The target is a polymerase beta nucleotidyltransferase domain-containing protein from Chloroflexota.

Target sequence: MVEAEIAEYKRHWRERAAREAARRRELASKARAEAKRAAQMLVHRFGASHVYLFGSLAYGDWFHGWSDVDLAVEGIAPECFFKAWAAASAYSDVQIELVNLDEVGEQMRKLILKYGELLCDAGTD

Starting minibinder sequence: MSEEEREATEELLEAAQQSPHEMKQKKKELRRKGLLSGELNALFDSYNDSSRFMIFSLVIILEHN

Folding the sequences together gives this model.
């Protein structure tokens, strides 16, 4: 393989990688906007006291376009939880995974409370 | 965490986001290569087959190491 051919392959690969990274960043930005809107709706319509973002969207460049958007809620009455999840999903192009922080396992609760991002609460802003 | 261990963790996160099957296959590959750190092994020992738990844990490891 001549060196010019190797350089051409490397340039092509880098250009493809840059396009994929830009697409992932745009998808993550849209997903964050959707997550914020869902969090606000959960607070205003379903009485959530706190809504946290976690999972791959919570940090950096780990979100992919088919990734779940992981939200955790506190303060929603248990009988309303499935309605809240359906409502959050109704306006989203991404898969919403809603977790009831009041009922999740202790290990998961600790991670979300320590490392999750608070998107909305009933008394802030 | 070494550069090799960081790369292995990134590969595992990518696989975990695709499916539990992809994650299991990547785990076997990394174990065979000796690239599963003690931290990752401990994580798998505490893992209860929840992909959401594994994904978030891996992200936290990457952002804090």
């Amino acid at each position: 393989m001549v060196e010019a051919e190797i350089a051409e392959y490397k340039r092509h690969w880098r250009e493809r990688a840059a396009r994929e990274a830009a697409r992932r960043r745009e998808l993550a930005s849209k997903a964050r906007a959707e997550a914020k809107r869902a969090a606000q709706m959960l607070v205003h319509r379903f009485g959530a006291s706190h809504v946290y973002l976690f999972g791959s969207l919570a940090y950096g460049d780990w979100f992919h376009g088919w990734s779940d958007v992981d939200l955790a809620v506190e303060g929603i009455a248990p009988e309303c939880f499935f309605k809240a999840w359906a409502a959050a999903s109704a306006y989203s192009d991404v898969q919403i995974e809603l977790v009831n922080l009041d009922e999740v396992g202790e290990q998961m609760r600790k991670l979300i409370l320590k490392y999750g991002e608070l998107l909305c609460d009933a008394g802030t802003d | 965490m070494s550069e090799e261990e960081r790369e292995a963790t990134e590969e595992l996160l990518e696989a975990a986001q695709q499916s539990p099957h992809e994650m299991k296959q990547k785990k076997k590959e990394l174990r065979r290569k000796g690239l599963l750190s003690g931290e990752l092994n401990a994580l798998f020992d505490s893992y209860n087959d929840s992909s959401r738990f594994m994904i978030f844990s891996l992200v936290i490891i990457l952002e804090h190491n």

Every structure and outcome here is a computed prediction, and no binding has been measured.

Q: Is replacing the binder's His64 with Met a predicted gain, a loss or neutral for binding?

A: A large loss. His64, at the end of the binder's second helix, rests against the target's Tyr115, and with Met there the complex cannot be modelled reliably. A flexible chain may be a poor substitute for a flat, polar ring beside tyrosine. The starting design stays.

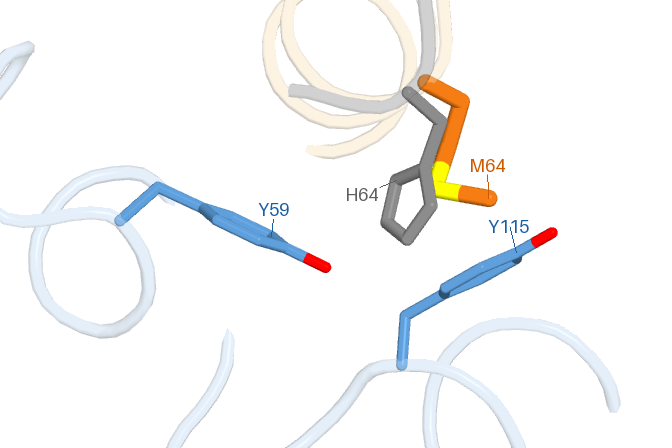
His64 to Met near the target's Tyr59 and Tyr115, with the old side chain gray, the new one orange and target residues blue. Each close-up shows one of several predicted models, with close polar atoms joined by dashes; the text goes by what most predictions agree on, which may be fewer bonds.

Q: Does changing the binder's Arg52 to Tyr sacrifice predicted binding strength?

A: Yes, a great deal. Arg52, in the second helix, lies against Glu97 on a target strand, while the Tyr variant finds no convincing placement. Removing a positive charge next to this acidic residue is a likely cause.

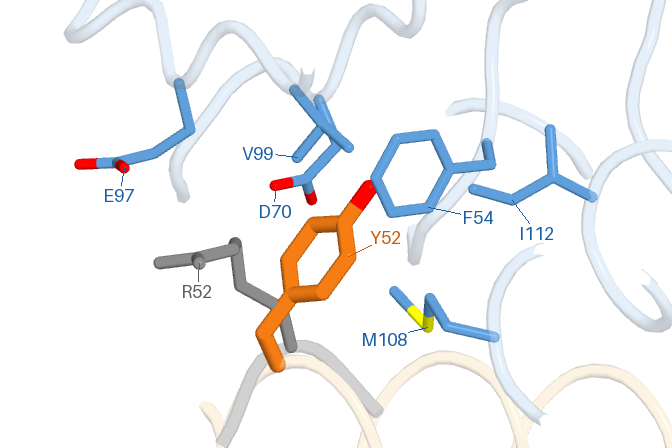
Arg52 to Tyr, overlaid on the earlier design's pose, with the target's Asp70, Glu97 and Val99.

Q: With Gln17 to Met and Leu62 to Val, is the binder predicted to be stronger than the best design so far?

A: No, weaker. Gln17, in the first helix, hydrogen bonds to the target's Ser56, Ser67 and Trp62 backbone, while the binder's Leu62 leans on that same tryptophan. The variant's position on the target is uncertain. Met cannot reproduce those bonds and Val has less reach than Leu, so either could be responsible.

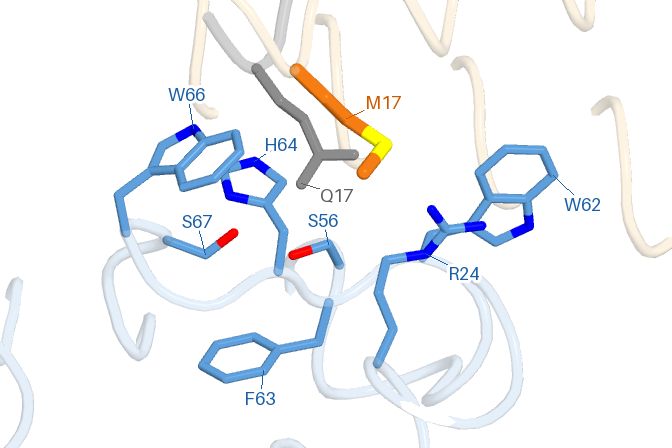
Gln17 to Met among the target's Ser56, Trp62, His64, Trp66 and Ser67.

Q: Does Ser57 to Pro in the binder count as a predicted gain, a loss or neutral?

A: A large loss. Ser57 only grazes the target's Leu111, yet the variant has no dependable binding arrangement. Proline lacks the backbone NH that a helix needs, so it probably distorts the second helix among the residues that face the target.

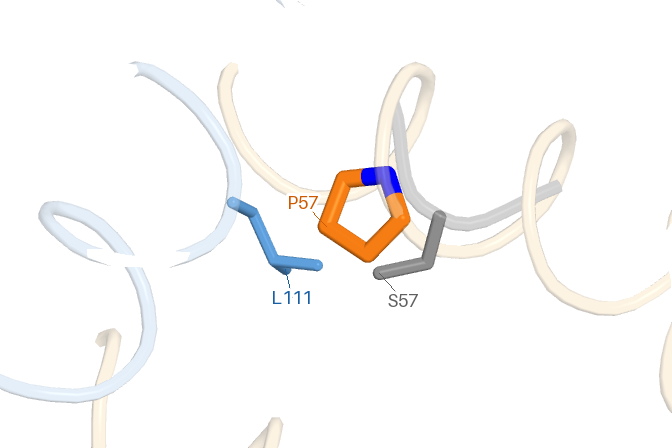
Ser57 to Pro beside the target's Leu111.

Q: Do the binder replacements Thr9 to Val, Gln18 to Glu and Phe56 to Trp cost predicted strength?

A: Yes, they do. Position 9 makes no lasting contact either way, and position 18 loses its contact with the target's Trp66. Trp56 meets the same target residues as Phe did: Phe54, Gly55, Leu111, Ile112 and Tyr115.

The binder shifts, however, bringing its Leu43 against the target's Gln107. Its Glu14 loses a hydrogen bond to the target's His64, and its Gln17 loses those to Ser67 and the Trp62 backbone. This loosening of the first helix may explain the result, but no single replacement can be blamed.

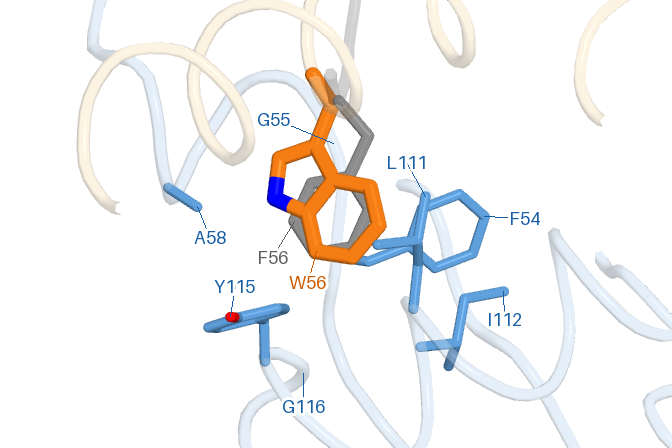
Phe56 to Trp with the target's Phe54, Gly55, Leu111, Ile112 and Tyr115.

Q: Do Glu10 to Gly and Gln18 to Leu make a stronger predicted binder than the best design so far?

A: No, a much weaker one. In the first helix, Glu10 lies against the target's Trp62 and Gln18 against its Trp66. The variant cannot be placed with confidence. Glycine removes a side chain and tends to destabilize helices, which may matter, though its effect cannot be separated from that of Leu18.

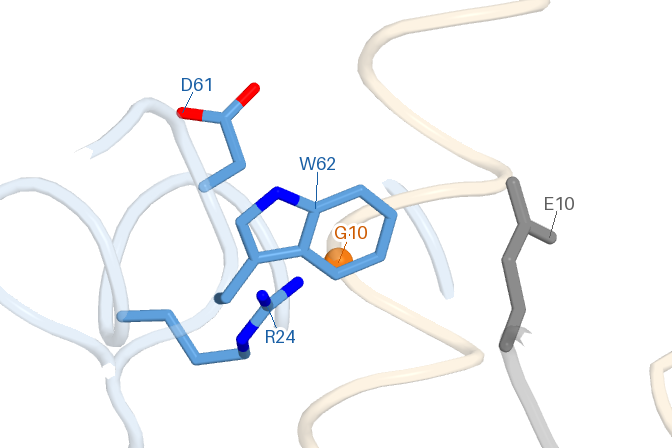
Glu10 to Gly, overlaid on the earlier design's pose, near the target's Asp61 and Trp62.

Q: Taken together, are the binder's Ala16 to Val, Gln18 to Glu and Pro20 to Ala a predicted gain, a loss or neutral?

A: A large gain, and all three are carried forward. Positions 16 and 20 have no steady contact before or after, and Glu18 sits against the target's Trp66 as Gln did. The new contacts arise farther along the first helix: the binder's His21 reaches Trp66, and its Lys24 forms salt bridges with the target's Asp68 and Glu97. Gln17 gives up its hydrogen bond to the target's Ser67.

Removing proline plausibly lets this stretch form a more regular helix and present those side chains, although the trial does not isolate that replacement.

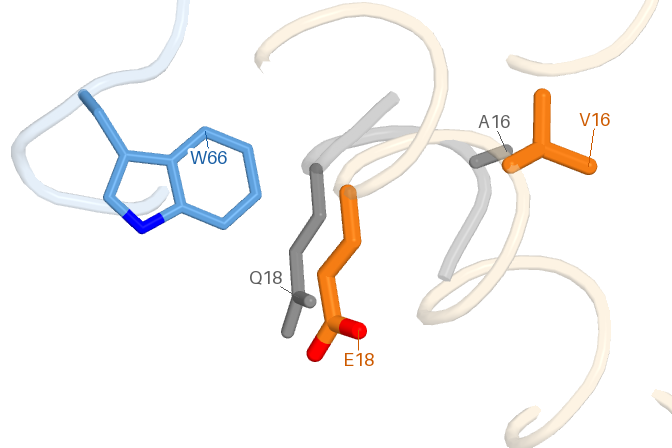
Gln18 to Glu and Ala16 to Val, with the target's Trp66.

Q: Is predicted strength sacrificed by changing the binder's Phe53 to Tyr and Val59 to Gln?

A: Yes, it falls. Tyr53 keeps Phe's contacts with the target's Gln107, Met108 and Leu111. Val59 sits against the target's Tyr59 and Trp62, whereas Gln leaves Trp62, touches Gly55 and hydrogen bonds to Ser56. The binder's Gln17 also trades a hydrogen bond to the target's His64 for one to Ser56. Both replacements add polar groups to largely nonpolar surroundings, which the new bonds may not repay. Neither is kept.

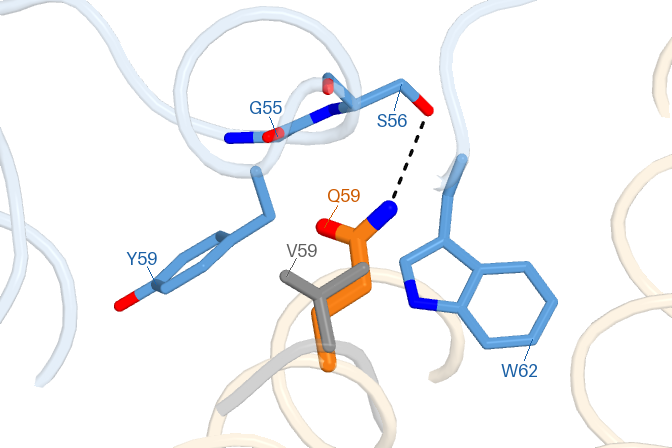
Val59 to Gln with the target's Gly55, Ser56, Tyr59 and Trp62.

Q: Is the binder with Arg52 to Leu expected to be stronger than the best design so far?

A: No, far weaker. Arg52 now forms a salt bridge with the target's Glu97, which Leu cannot do, and the prediction settles on no clear complex. Together with the Tyr result, this suggests that nonpolar bulk cannot stand in for arginine's reach and charge.

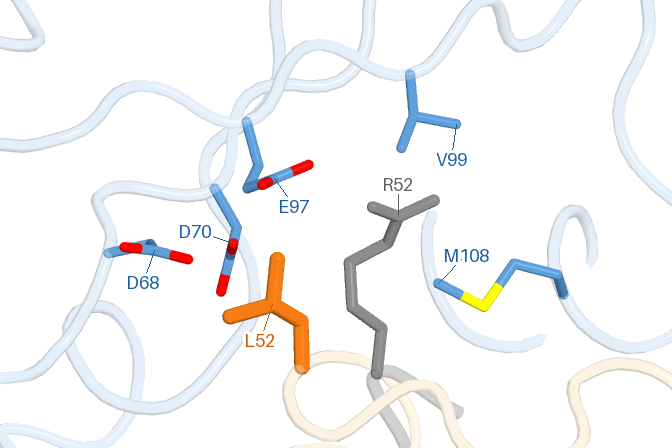
Arg52 to Leu near the target's Asp68, Asp70, Glu97 and Val99.

Q: Do Leu13 to Ile, Arg52 to His and Glu63 to Gln in the binder amount to a predicted gain, a loss or no change?

A: A large loss. Beforehand, Leu13 touches the target's Trp62, Arg52 pairs with its Glu97, and Glu63 lies against its Tyr59. Afterward, no placement is trustworthy. Histidine is shorter than arginine and mostly uncharged, so the salt bridge is a natural suspect, but the other replacements may contribute.

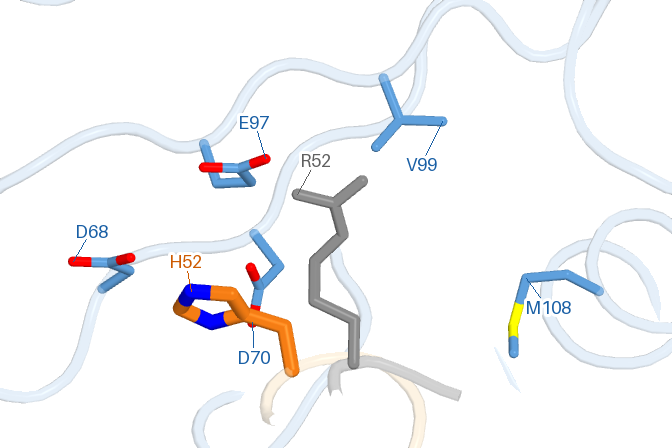
Arg52 to His near the target's Asp68, Asp70, Glu97 and Val99.

Q: Does the binder give up predicted strength with Leu43 to Lys and Val59 to Ile?

A: No, it improves, and both replacements are carried forward. Position 43, in the second helix, has no steady target contact as either Leu or Lys. Ile59 keeps Val's contacts with the target's Tyr59 and Trp62 and also reaches Ser56. Its extra carbon may fill this aromatic niche better, though an indirect benefit from Lys43 is possible too.

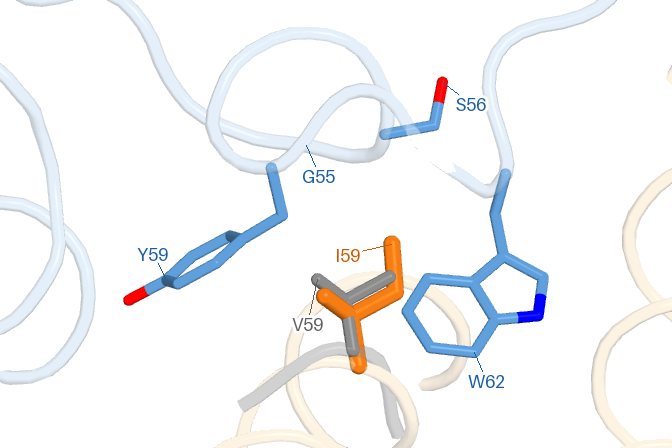
Val59 to Ile with the target's Gly55, Ser56, Tyr59 and Trp62.

Q: Does Ile59 to Leu give a stronger predicted binder than the best design so far?

A: No, about equivalent. Leu touches the target's Ser56, Tyr59 and Trp62, as Ile does, and adds Gly55. The binder's Glu63 also no longer lies close to the like-charged Asp61 of the target, with no clear benefit. The niche seems to accept either shape of this nonpolar side chain, and Ile stays.

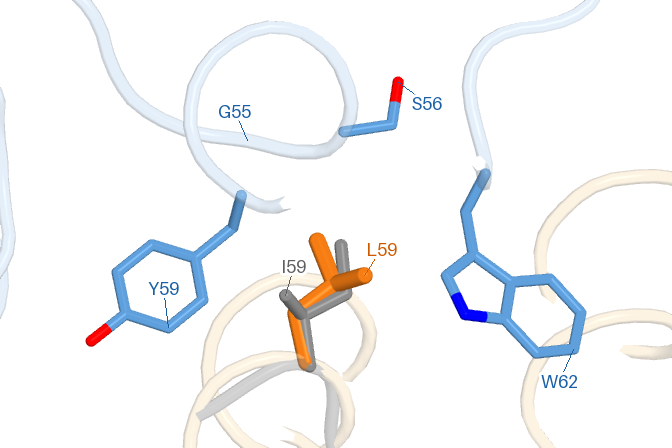
Ile59 to Leu with the target's Gly55, Ser56, Tyr59 and Trp62.

Q: On its own, is the binder's Phe56 to Trp a predicted gain, a loss or neutral?

A: A gain, and it is carried forward. Like Phe, Trp contacts the target's Phe54, Gly55, Met108, Leu111 and Tyr115. It leaves Ile112 but extends to Ala58, Tyr59 and Gly116, while the binder's Ile59 now meets Gly55. The larger ring appears to fill the pocket more completely.

This replacement was part of a weaker variant earlier, so that result may have come from its companion replacements or from the different design it was made in.

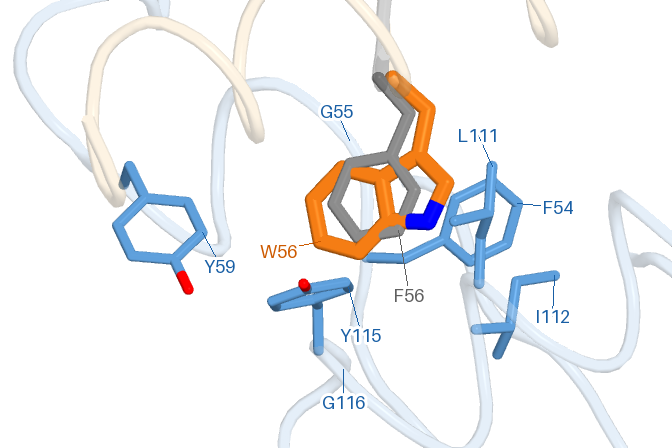
Phe56 to Trp with the target's Phe54, Gly55, Tyr59, Leu111, Tyr115 and Gly116.

Q: Does changing the binder's His21 to Asn sacrifice predicted strength?

A: No, it is roughly preserved. Asn lies against the target's Trp66 as His does, and the binder's Glu14 picks up a contact with the target's Trp62. A ring seems unnecessary at position 21, but with no clear improvement, His stays.

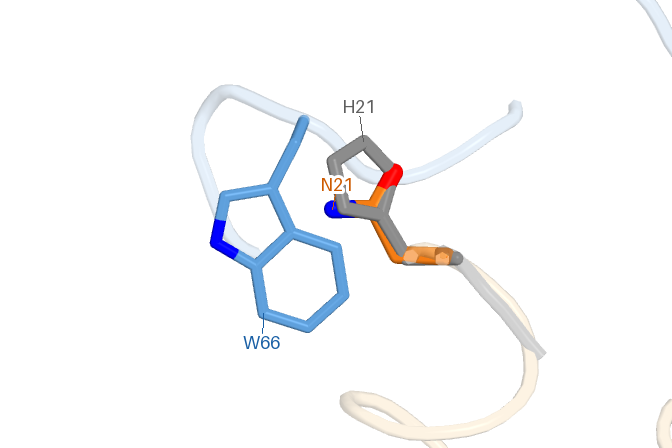
His21 to Asn beside the target's Trp66.

Q: With Leu13 to Ile, Arg52 to Tyr and Trp56 to Leu, is the binder predicted to beat the best design so far?

A: No, it is much weaker. These replacements alter Leu13's contact with the target's Trp62, put a smaller side chain in the pocket Trp56 fills, and remove an arginine that now lies along the target's Phe54, Val99 and Met108 while pairing with Glu97. No reliable complex emerges. Tyr52 alone was very damaging earlier, so little can be inferred about the other two.

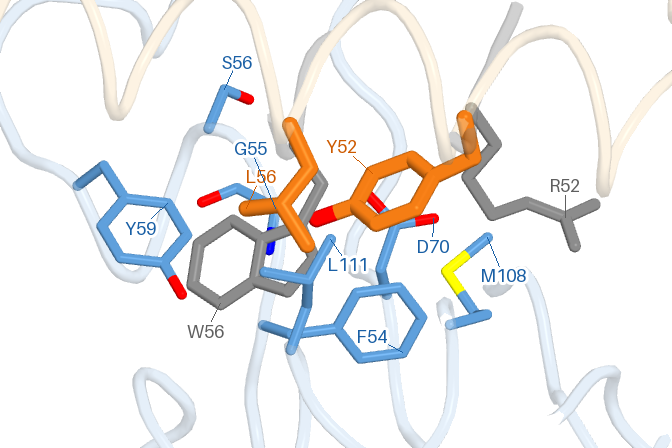
Trp56 to Leu and Arg52 to Tyr, with the target's Phe54, Tyr59, Asp70, Met108 and Leu111.

Q: Are the binder's Trp56 to Met, Ile59 to Val and Leu62 to Ala together a predicted gain, a loss or neutral?

A: A large loss. All three shrink side chains on the second helix: Trp56 in the pocket by the target's Phe54 and Tyr115, and Ile59 and Leu62 against the target's Trp62. The variant has no well-defined position, probably because too much nonpolar surface disappears at once. Each replacement's share is unknown.

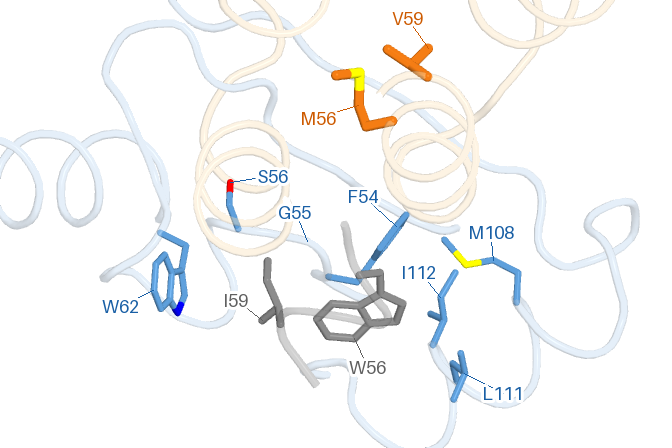
Trp56 to Met and Ile59 to Val, overlaid on the earlier design's pose, with the target's Phe54, Trp62, Met108 and Leu111.

Q: Do Glu14 to Asp, Arg52 to Val and Ile59 to Asp cost the binder predicted strength?

A: Yes, heavily. Asp shortens the side chain that hydrogen bonds to the target's His64, Val cannot form a salt bridge with its Glu97, and Asp59 brings a charge to the niche beside its Tyr59 and Trp62. The complex cannot be predicted confidently. The last two changes look the most disruptive, though none is isolated here.

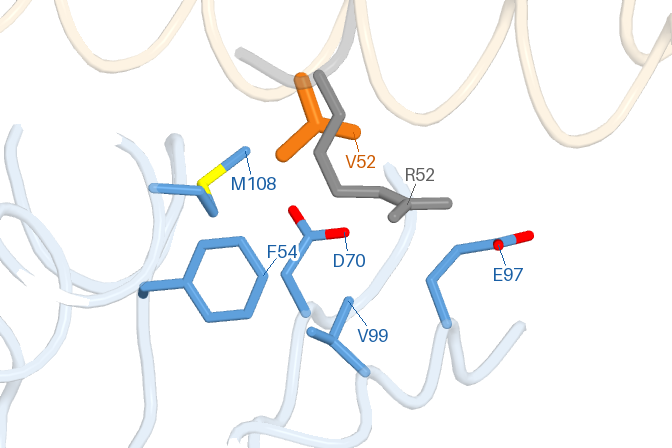
Arg52 to Val with the target's Phe54, Asp70, Glu97, Val99 and Met108.

Q: Do Glu14 to Asn and Glu18 to Gln yield a stronger predicted binder than the best design so far?

A: No, an about equal one. Position 14 loses its hydrogen bond to the target's His64 and only brushes it, while position 18 keeps just a faint contact with the target's Trp66. These interactions appear dispensable in this design. Neither replacement is kept.

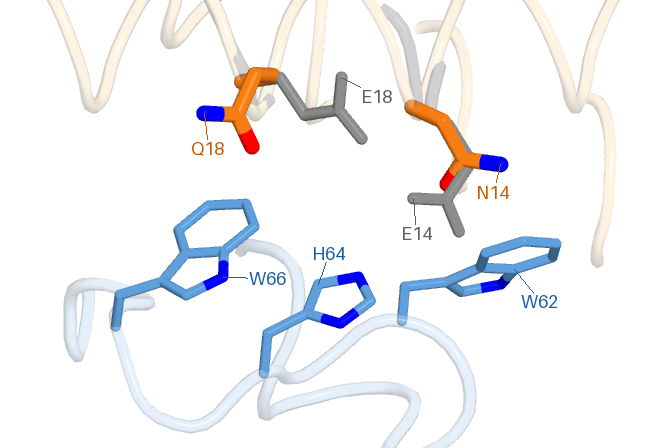
Glu14 to Asn and Glu18 to Gln, with the target's Trp62, His64 and Trp66.

Q: Which design is best overall?

A: The one carrying Ala16 to Val, Gln18 to Glu, Pro20 to Ala, Leu43 to Lys, Phe56 to Trp and Val59 to Ile. It is predicted to bind far better than the starting design, and its interface is modelled with confidence.

Final sequence: MSEEEREATEELLEAVQESAHEMKQKKKELRRKGLLSGELNAKFDSYNDSSRFMIWSLIIILEHN

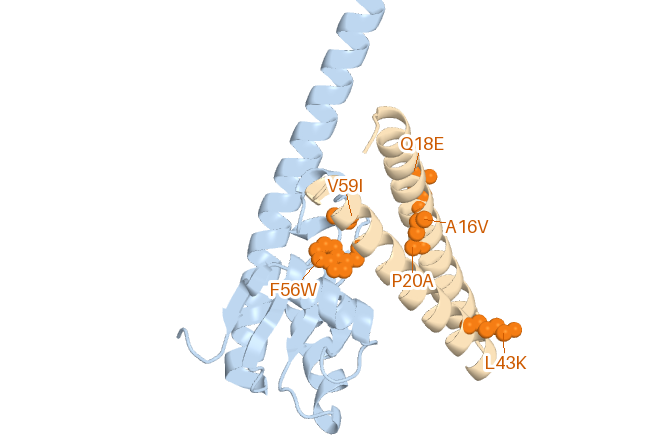
The whole final complex, with the target pale blue, the binder pale orange and side chains that differ from the start as orange spheres.

Q: What does this target want from a binder?

A: The predictions favor a second helix with large nonpolar side chains. Trp at binder position 56 suits the pocket lined by the target's Phe54, Leu111 and Tyr115, and Ile or Leu at 59 suits the niche by its Tyr59 and Trp62. The binder's Phe53, Ile60 and Leu62 extend this surface. They also favor Arg at 52, paired with the target's Glu97, and His over Met at 64, beside the target's Tyr115.

On the first helix, the favored design sets Glu10 and Leu13 against the target's Trp62, uses Gln17 to hydrogen bond to the target's Trp62 backbone and His64, and offers Lys24 to its Asp68 and Glu97. Binder positions 14, 18 and 21 tolerate the neutral amide side chains tried there.

The predictions argue against replacing Arg52 or putting proline at 57. Less firmly, since these changes came in combinations, they also disfavor proline at 20, glycine at 10, a polar residue at 59, and shrinking the nonpolar side chains of the second helix.